# Ranking minibinder variants against N(4)-acetylcytidine amidohydrolase

The surface this binder covers on *Haemophilus influenzae* N(4)-acetylcytidine amidohydrolase combines a partly hydrophobic helical face, short stretches of strand and several loops carrying acidic residues. The binder itself is a 90-residue helical minibinder.

Target sequence: MQPNDITFYQRFEADILAGRKTITIRDKSESYFKAGDILRVGRFEDNQYFCTIEVLSVSPITLDELTEQHAKQENMGLAELREVIKTIYPNESEFWVIEIRLVN

Starting binder: SNAELADALERFLDHVRRNGVSEEEAREFFAGIMAALDDSLLEEMERRANRSPDVGLRAFFRQVTRFLRRYADNFEKVIEAFFALLEYGV

Backbone model:
């Protein structure tokens, strides 16, 4: 069994499978993906594989550059998203928007 | 030992992501870790951050280690950051 390449919280699984979630925002440690990469996806909670995705793009972004569309993908308001990211990633000034699509 | 404490952190985080945790349980665990927290324990945890084949647990352990270093003197901020990470992730 191949290990998973990336995880998402279970609450995003349905959104990914339906094509509603098409981006994820990650820190430097997960910025090494490249367009064209095919990734095995697991649930964060138990590492259970649930789908395969293709990386479409990886683009740097700062907190100030986040948009309402990014916040919508995370199911929160933009100000809330910025504050949450600051709390979780207190040492980080750069993040990466990874655009994805489901591979059938 | 620092190795035992790093192992305990990994086991705690694996348990928490699978089962959840009460605020009381998290406070008790982190109070224990932070009582022993110094540069040598932080260095041990940072060295071990990429050992698991479970990519989610690896990321979880790494991020908790980072905010333990950043908030080493601030127990309440560690608890706040921990529950923010559990609820929101990325």
């Amino acid at each position: 069994m191949q290990p998973n390449d990336i995880t998402f919280y279970q609450r995003f699984e349905a959104d990914i499978l339906a094509g509603r979630k098409t981006i994820t925002i990650r820190d430097k440690s997960e910025s090494y993906f490249k367009a064209g990469d095919i990734l095995r996806v697991g649930r964060f909670e138990d590492n259970q594989y649930f789908c395969t995705i293709e990386v479409l793009s990886v683009s740097p972004i700062t907190l100030d550059e986040l948009t309402e569309q990014h916040a919508k993908q995370e199911n929160m308001g933009l100000a809330e998203l910025r504050e949450v990211i600051k709390t979780i990633y207190p040492n980080e000034s750069e993040f990466w928007v990874i655009e994805i699509r489901l591979v059938n | 030992s620092n190795a035992e404490l790093a192992d305990a952190l990994e086991r705690f985080l694996d348990h928490v992501r699978r089962n959840g945790v009460s605020e009381e349980e998290a406070r008790e665990f982190f109070a224990g870790i932070m009582a022993a927290l110094d540069d040598s324990l932080l260095e041990e945890m940072e060295r071990r951050a990429n050992r698991s084949p479970d990519v989610g647990l690896r990321a979880f352990f790494r991020q908790v280690t980072r905010f333990l270093r950043r908030y080493a003197d601030n127990f309440e901020k560690v608890i706040e950051a921990f529950f923010a990470l559990l609820e929101y992730g990325v």

All structures and binding outcomes here are computed predictions, with no measurements behind them. Each design is compared with the parent sequence, meaning the best binder up to that point.

## Design 1: A59R

Binder Ala59, in helix 4, has no steady contact with the target. Against the target, the A59R variant is predicted to perform better than the parent sequence.

The arginine forms salt bridges with target Asp27 and Glu30 and a hydrogen bond to Ser29. Reaching this acidic loop with a long, positive side chain probably outweighs the cost of approaching target Arg26. A59R is carried forward.

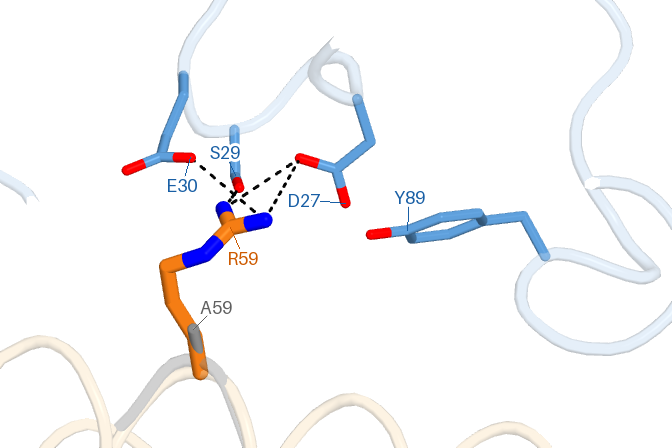
A59R with target Asp27, Ser29, Glu30 and Tyr89, showing the old side chain in gray, the new one in orange and target residues in blue. Only one of the repeated predictions is pictured each time, with dashes for its possible hydrogen bonds; the discussion ignores those that don't recur across predictions.

## Design 2: S52I/D54N/V90L

These are all binder loop positions. Ser52 has no steady contact, Asp54 rests against target Asn47, and the C-terminal Val90 lies on target Tyr9 and Phe44. What S52I/D54N/V90L does, basically, is leave predicted binding about as it was.

Ile52 finds no partner, and Asn54 only grazes target Asn47. Leu90 relocates to target Glu74 and Val84, while binder Arg59 loses its salt bridge to target Asp27. Gains and losses may cancel, and the parent sequence stays.

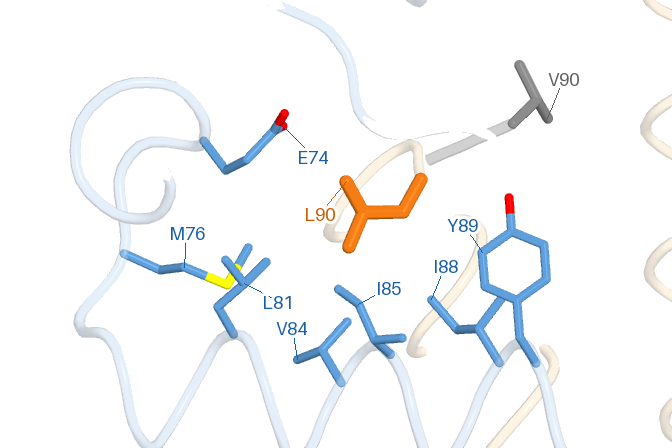
V90L near target Glu74, Val84 and Tyr89, with the old binder laid onto the new pose.

## Design 3: F67M/E87W/V90L

Binder Phe67, in helix 4, brushes target Ile88 and Pro90. Binder Glu87, in helix 5, hydrogen-bonds through its backbone to target Arg11, and Val90 contacts target Tyr9 and Phe44. As a variant of the parent sequence, F67M/E87W/V90L is modelled as a roughly equally effective binder.

Met67 makes no steady contact, and Trp87 keeps the backbone bond, which needs no particular side chain. Leu90 now meets target Ile25, Val84, Ile85 and Ile88. Lost polar contacts at binder Arg59 and Gln63 may offset that packing. Nothing is kept.

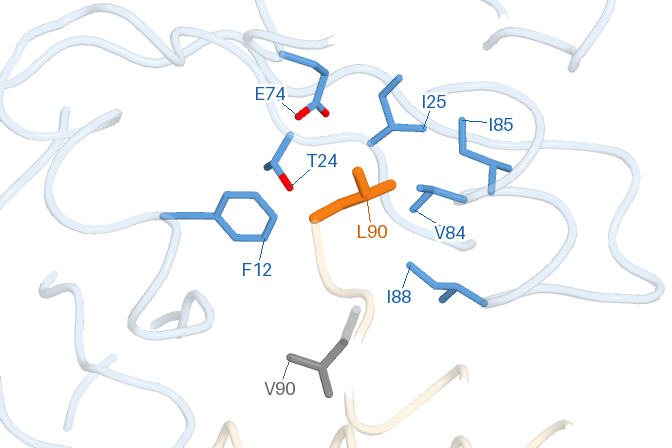
V90L near target Thr24, Ile25, Val84, Ile85 and Ile88, with the old binder superimposed on the new pose.

## Design 4: R70G/V90L

Binder Arg70, in helix 4, lies against target Pro90 and hydrogen-bonds to its backbone and to Asn91. Binder Val90 still sits on target Tyr9 and Phe44. When R70G/V90L is introduced into the parent sequence, predicted binding improves greatly.

Gly70 only skims the target loop, while Leu90 settles among target Glu74, Met76, Leu81 and Val84, with a backbone hydrogen bond to Tyr89. Removing the bulky arginine may let the binder seat better. The earlier V90L combinations were neutral, which points toward R70G or the pairing, but neither substitution is tested alone. Both are carried forward.

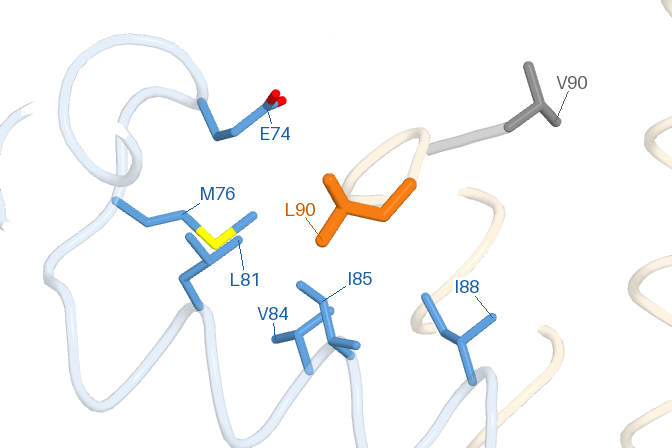
V90L near target Glu74, Met76, Leu81 and Val84, with the old binder overlaid on the new pose.

## Design 5: A84V

Binder Ala84, in helix 5, touches target Ile88. Against the target, the A84V variant is computed to perform on par with the parent sequence.

The larger valine also reaches target Val84 and Thr87, but binder Tyr88 loses hydrogen bonds to target Arg11 and Glu80. It looks like an even trade, and the parent sequence is unchanged.

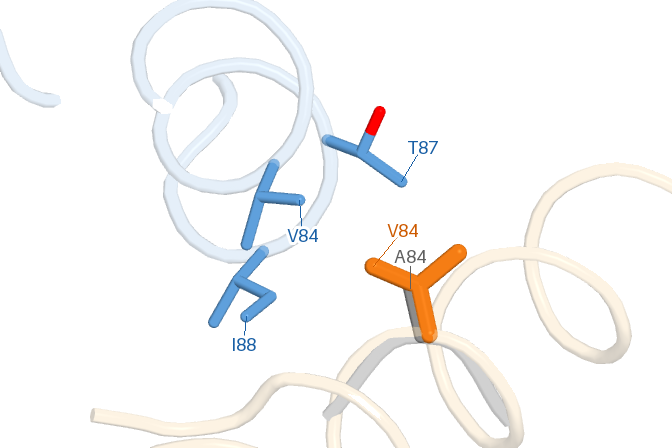
A84V with target Val84, Thr87 and Ile88.

## Design 6: D54N

Binder Asp54 leans on target Asn47. In the prediction, D54N basically leaves binding where it was.

Asparagine has nearly the same shape and keeps that contact, suggesting that the negative charge matters little here. This variant is not adopted.

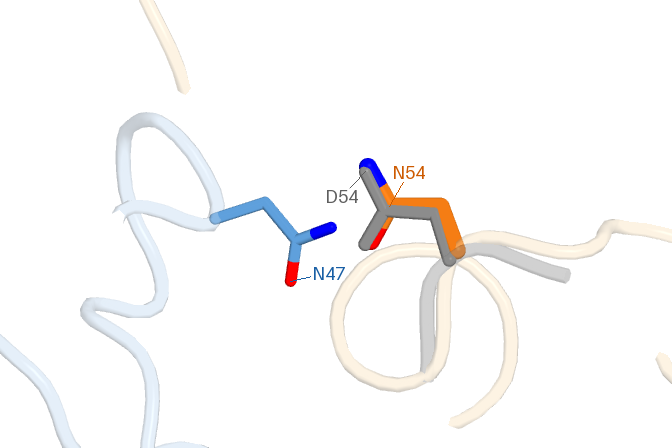
D54N beside target Asn47.

## Design 7: D54N/R66G/A84V

Binder Arg66, in helix 4, forms salt bridges with target Asp27 and Glu92, while Asp54 and Ala84 touch target Asn47 and Ile88, respectively. As a variant of the parent sequence, D54N/R66G/A84V is predicted to be a slightly stronger binder.

Gly66 gives up both salt bridges and makes a backbone hydrogen bond to target Asn91. Asn54 keeps its contact, and the new valine covers target Val84, Thr87 and Ile88. D54N and A84V are each neutral alone, so the small gain probably comes from R66G or the combination. Exposed salt bridges often contribute little because water competes for both partners. All three substitutions are carried forward.

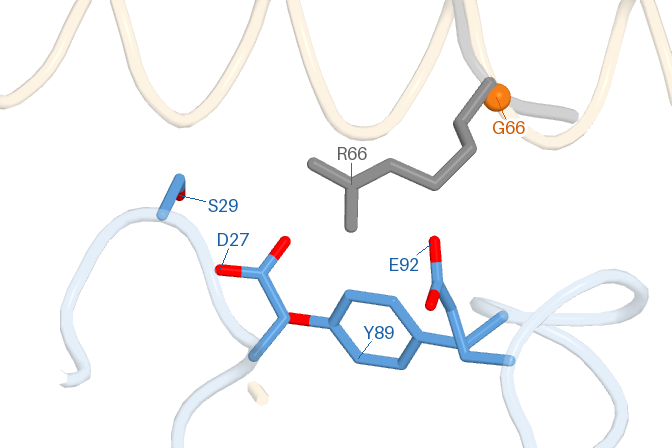
R66G with target Asp27, Ser29, Tyr89 and Glu92.

## Design 8: E4V/A72P

Binder Glu4, in helix 1, and Ala72, in the loop after helix 4, have no steady target contacts. With E4V/A72P introduced into the parent sequence, modelled binding holds steady.

Neither new residue engages the target, which is the likely reason. A few contacts disappear elsewhere, including the bond from binder Gly66 to target Asn91, so that bond seems dispensable. The parent sequence stays.

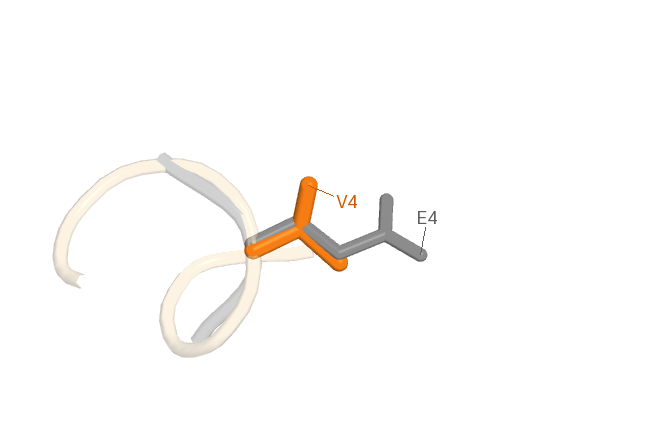
E4V, with no target residue close enough to draw.

## Design 9: E4V/N50D/A72P

The same pair is joined by a substitution at binder Asn50, another loop residue without a steady contact. Against the target, E4V/N50D/A72P is expected to perform about as well as the parent sequence.

All three replacements stay off the interface, so they presumably have little influence on it. None is kept.

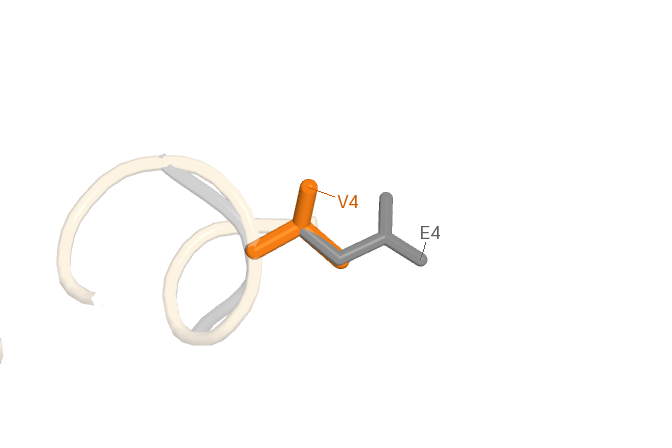
E4V in the triple variant, with no target residue near enough to show.

## Design 10: F67L

In the current parent sequence, binder Phe67 rests on target Ile88 and Pro90. What F67L does, basically, is leave computed binding unchanged.

Leucine touches the same two residues, suggesting that a sizeable hydrophobic side chain can serve without an aromatic ring. Phe67 is retained.

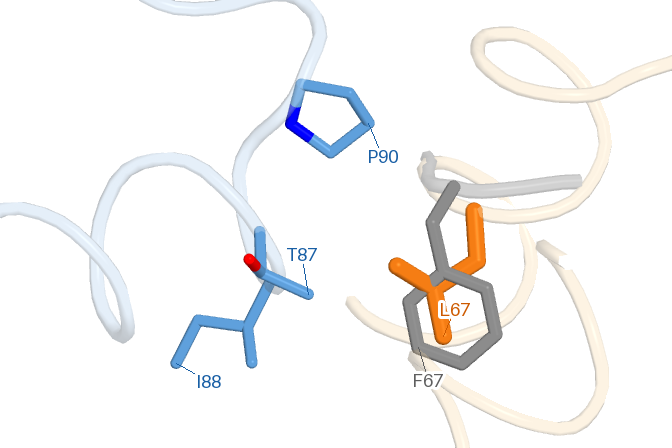
F67L with target Thr87, Ile88 and Pro90.

## Design 11: F60L/G70A/K77E

In binder helix 4, Phe60 contacts target Phe44, and Gly70 skims target Pro90 and Asn91. Lys77, in helix 5, grazes target Thr87. As a variant of the parent sequence, F60L/G70A/K77E is predicted to be a weaker binder.

Leu60 still meets target Phe44, Ala70 presses on target Pro90, and Glu77 has no steady contact. Binder Tyr71 and Ala81 both lose target Thr87. The added methyl at position 70 may push the helix outward, but the smaller residue at 60 or the charge reversal at 77 could also be responsible. The set is dropped.

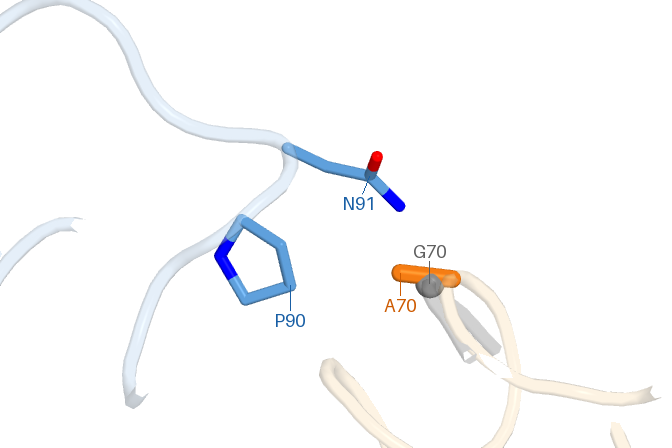
G70A with target Pro90 and Asn91.

## Design 12: R17F/G70T

Binder Arg17, in helix 1, lies against target Phe44 and hydrogen-bonds to the backbone of Phe44 and Glu45. Binder Gly70 lightly touches target Pro90 and Asn91. When R17F/G70T goes into the parent sequence, predicted binding declines sharply.

Phe17 still touches target Phe44, but its ring cannot supply those hydrogen bonds. Thr70 puts a branched side chain against target Pro90, and binder Phe67 loses target Ile88. Lost polar anchoring and crowding are both plausible causes, and this design cannot separate them. Neither substitution is kept.

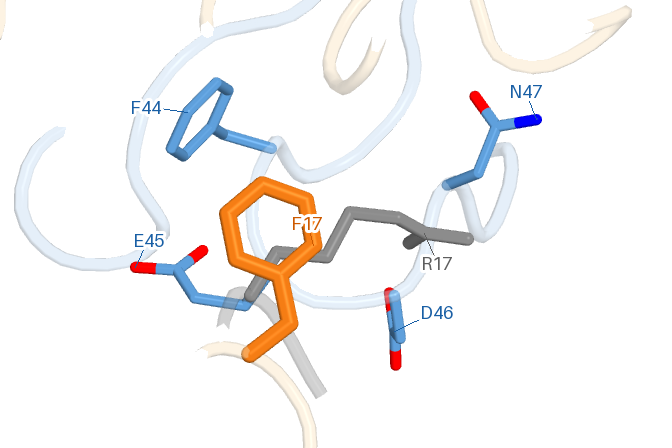
R17F with target Phe44, Glu45, Asp46 and Asn47.

## Design 13: L86I/Y88V/G89E

Near the binder's C-terminus, Leu86 makes a backbone hydrogen bond to target Arg11. Tyr88 covers target Met76, Glu80 and Val84, hydrogen-bonding to the glutamate, while Gly89 brushes target Tyr9, Arg11 and Phe12. Against the target, L86I/Y88V/G89E is modelled as performing slightly worse than the parent sequence.

Ile86 loses the backbone bond, and Val88 reaches only target Val84. Glu89 gains a salt bridge to target Arg26 and contacts with Phe8, Tyr9 and Phe12, which may partly compensate. The parent sequence stays.

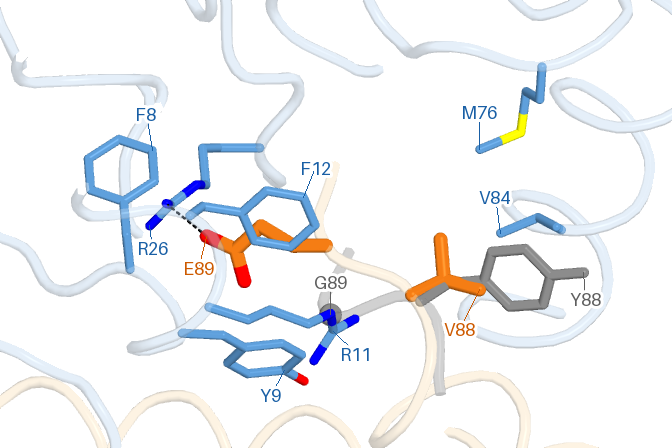
G89E and Y88V with target Phe8, Tyr9, Phe12, Arg26, Met76 and Val84.

## Design 14: F67S

Binder Phe67 sits against target Ile88 and Pro90. What F67S does, basically, is reduce predicted binding.

The small, polar serine hardly reaches either residue, and binder Tyr71 and Ala81 lose target Thr87. Since leucine is tolerated in the same background, lost hydrophobic packing is the likely cause. F67S is dropped.

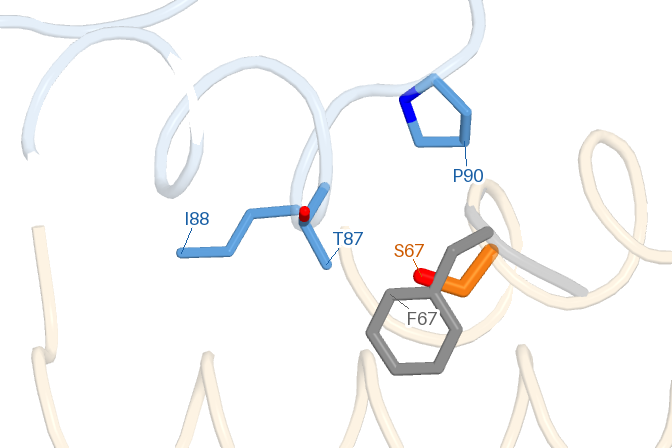
F67S with target Thr87, Ile88 and Pro90.

## What this target wants from a binder

The best overall is design 7, which carries D54N/A59R/R66G/R70G/A84V/V90L relative to the start. It is predicted to bind far better than the starting binder, and its interface is modelled with confidence.

Final binder: SNAELADALERFLDHVRRNGVSEEEAREFFAGIMAALDDSLLEEMERRANRSPNVGLRRFFRQVTGFLRGYADNFEKVIEAFFVLLEYGL

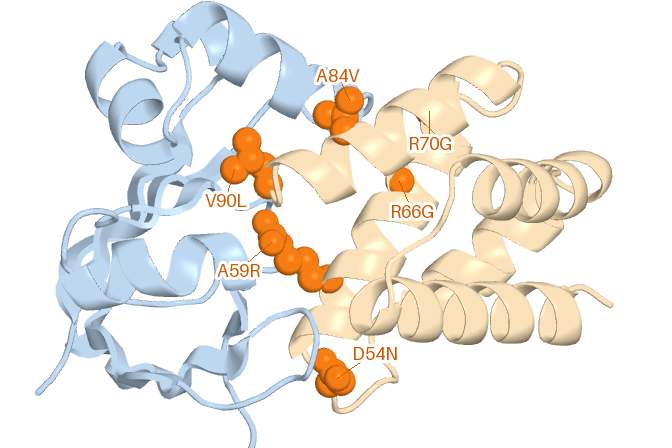
The whole final complex, with the target in pale blue, the binder in pale orange and side chains that differ from the start as orange spheres.

The predictions favor arginine at binder position 59, facing the target's acidic loop around Glu30. This is the only gain isolated to one substitution. They also favor a substantial hydrophobic residue at 67, phenylalanine or leucine, against target Ile88 and Pro90.

With less certainty, because the substitutions come in groups, they favor binder Arg17 for bonding to the target backbone at Phe44 and Glu45, and glycine at 70 beside target Pro90. The same caution applies to binder Tyr88 and Leu90, which cover the patch around target Val84. Glycine at 66 is at least tolerated, while the changes tried at binder positions 4, 50, 54, 72 and 84 appear to matter little in themselves.

The predictions argue against a small, polar residue at 67 and, more tentatively, against adding a side chain at 70, removing the hydrogen-bond donors at 17 or shrinking the binder's Tyr88.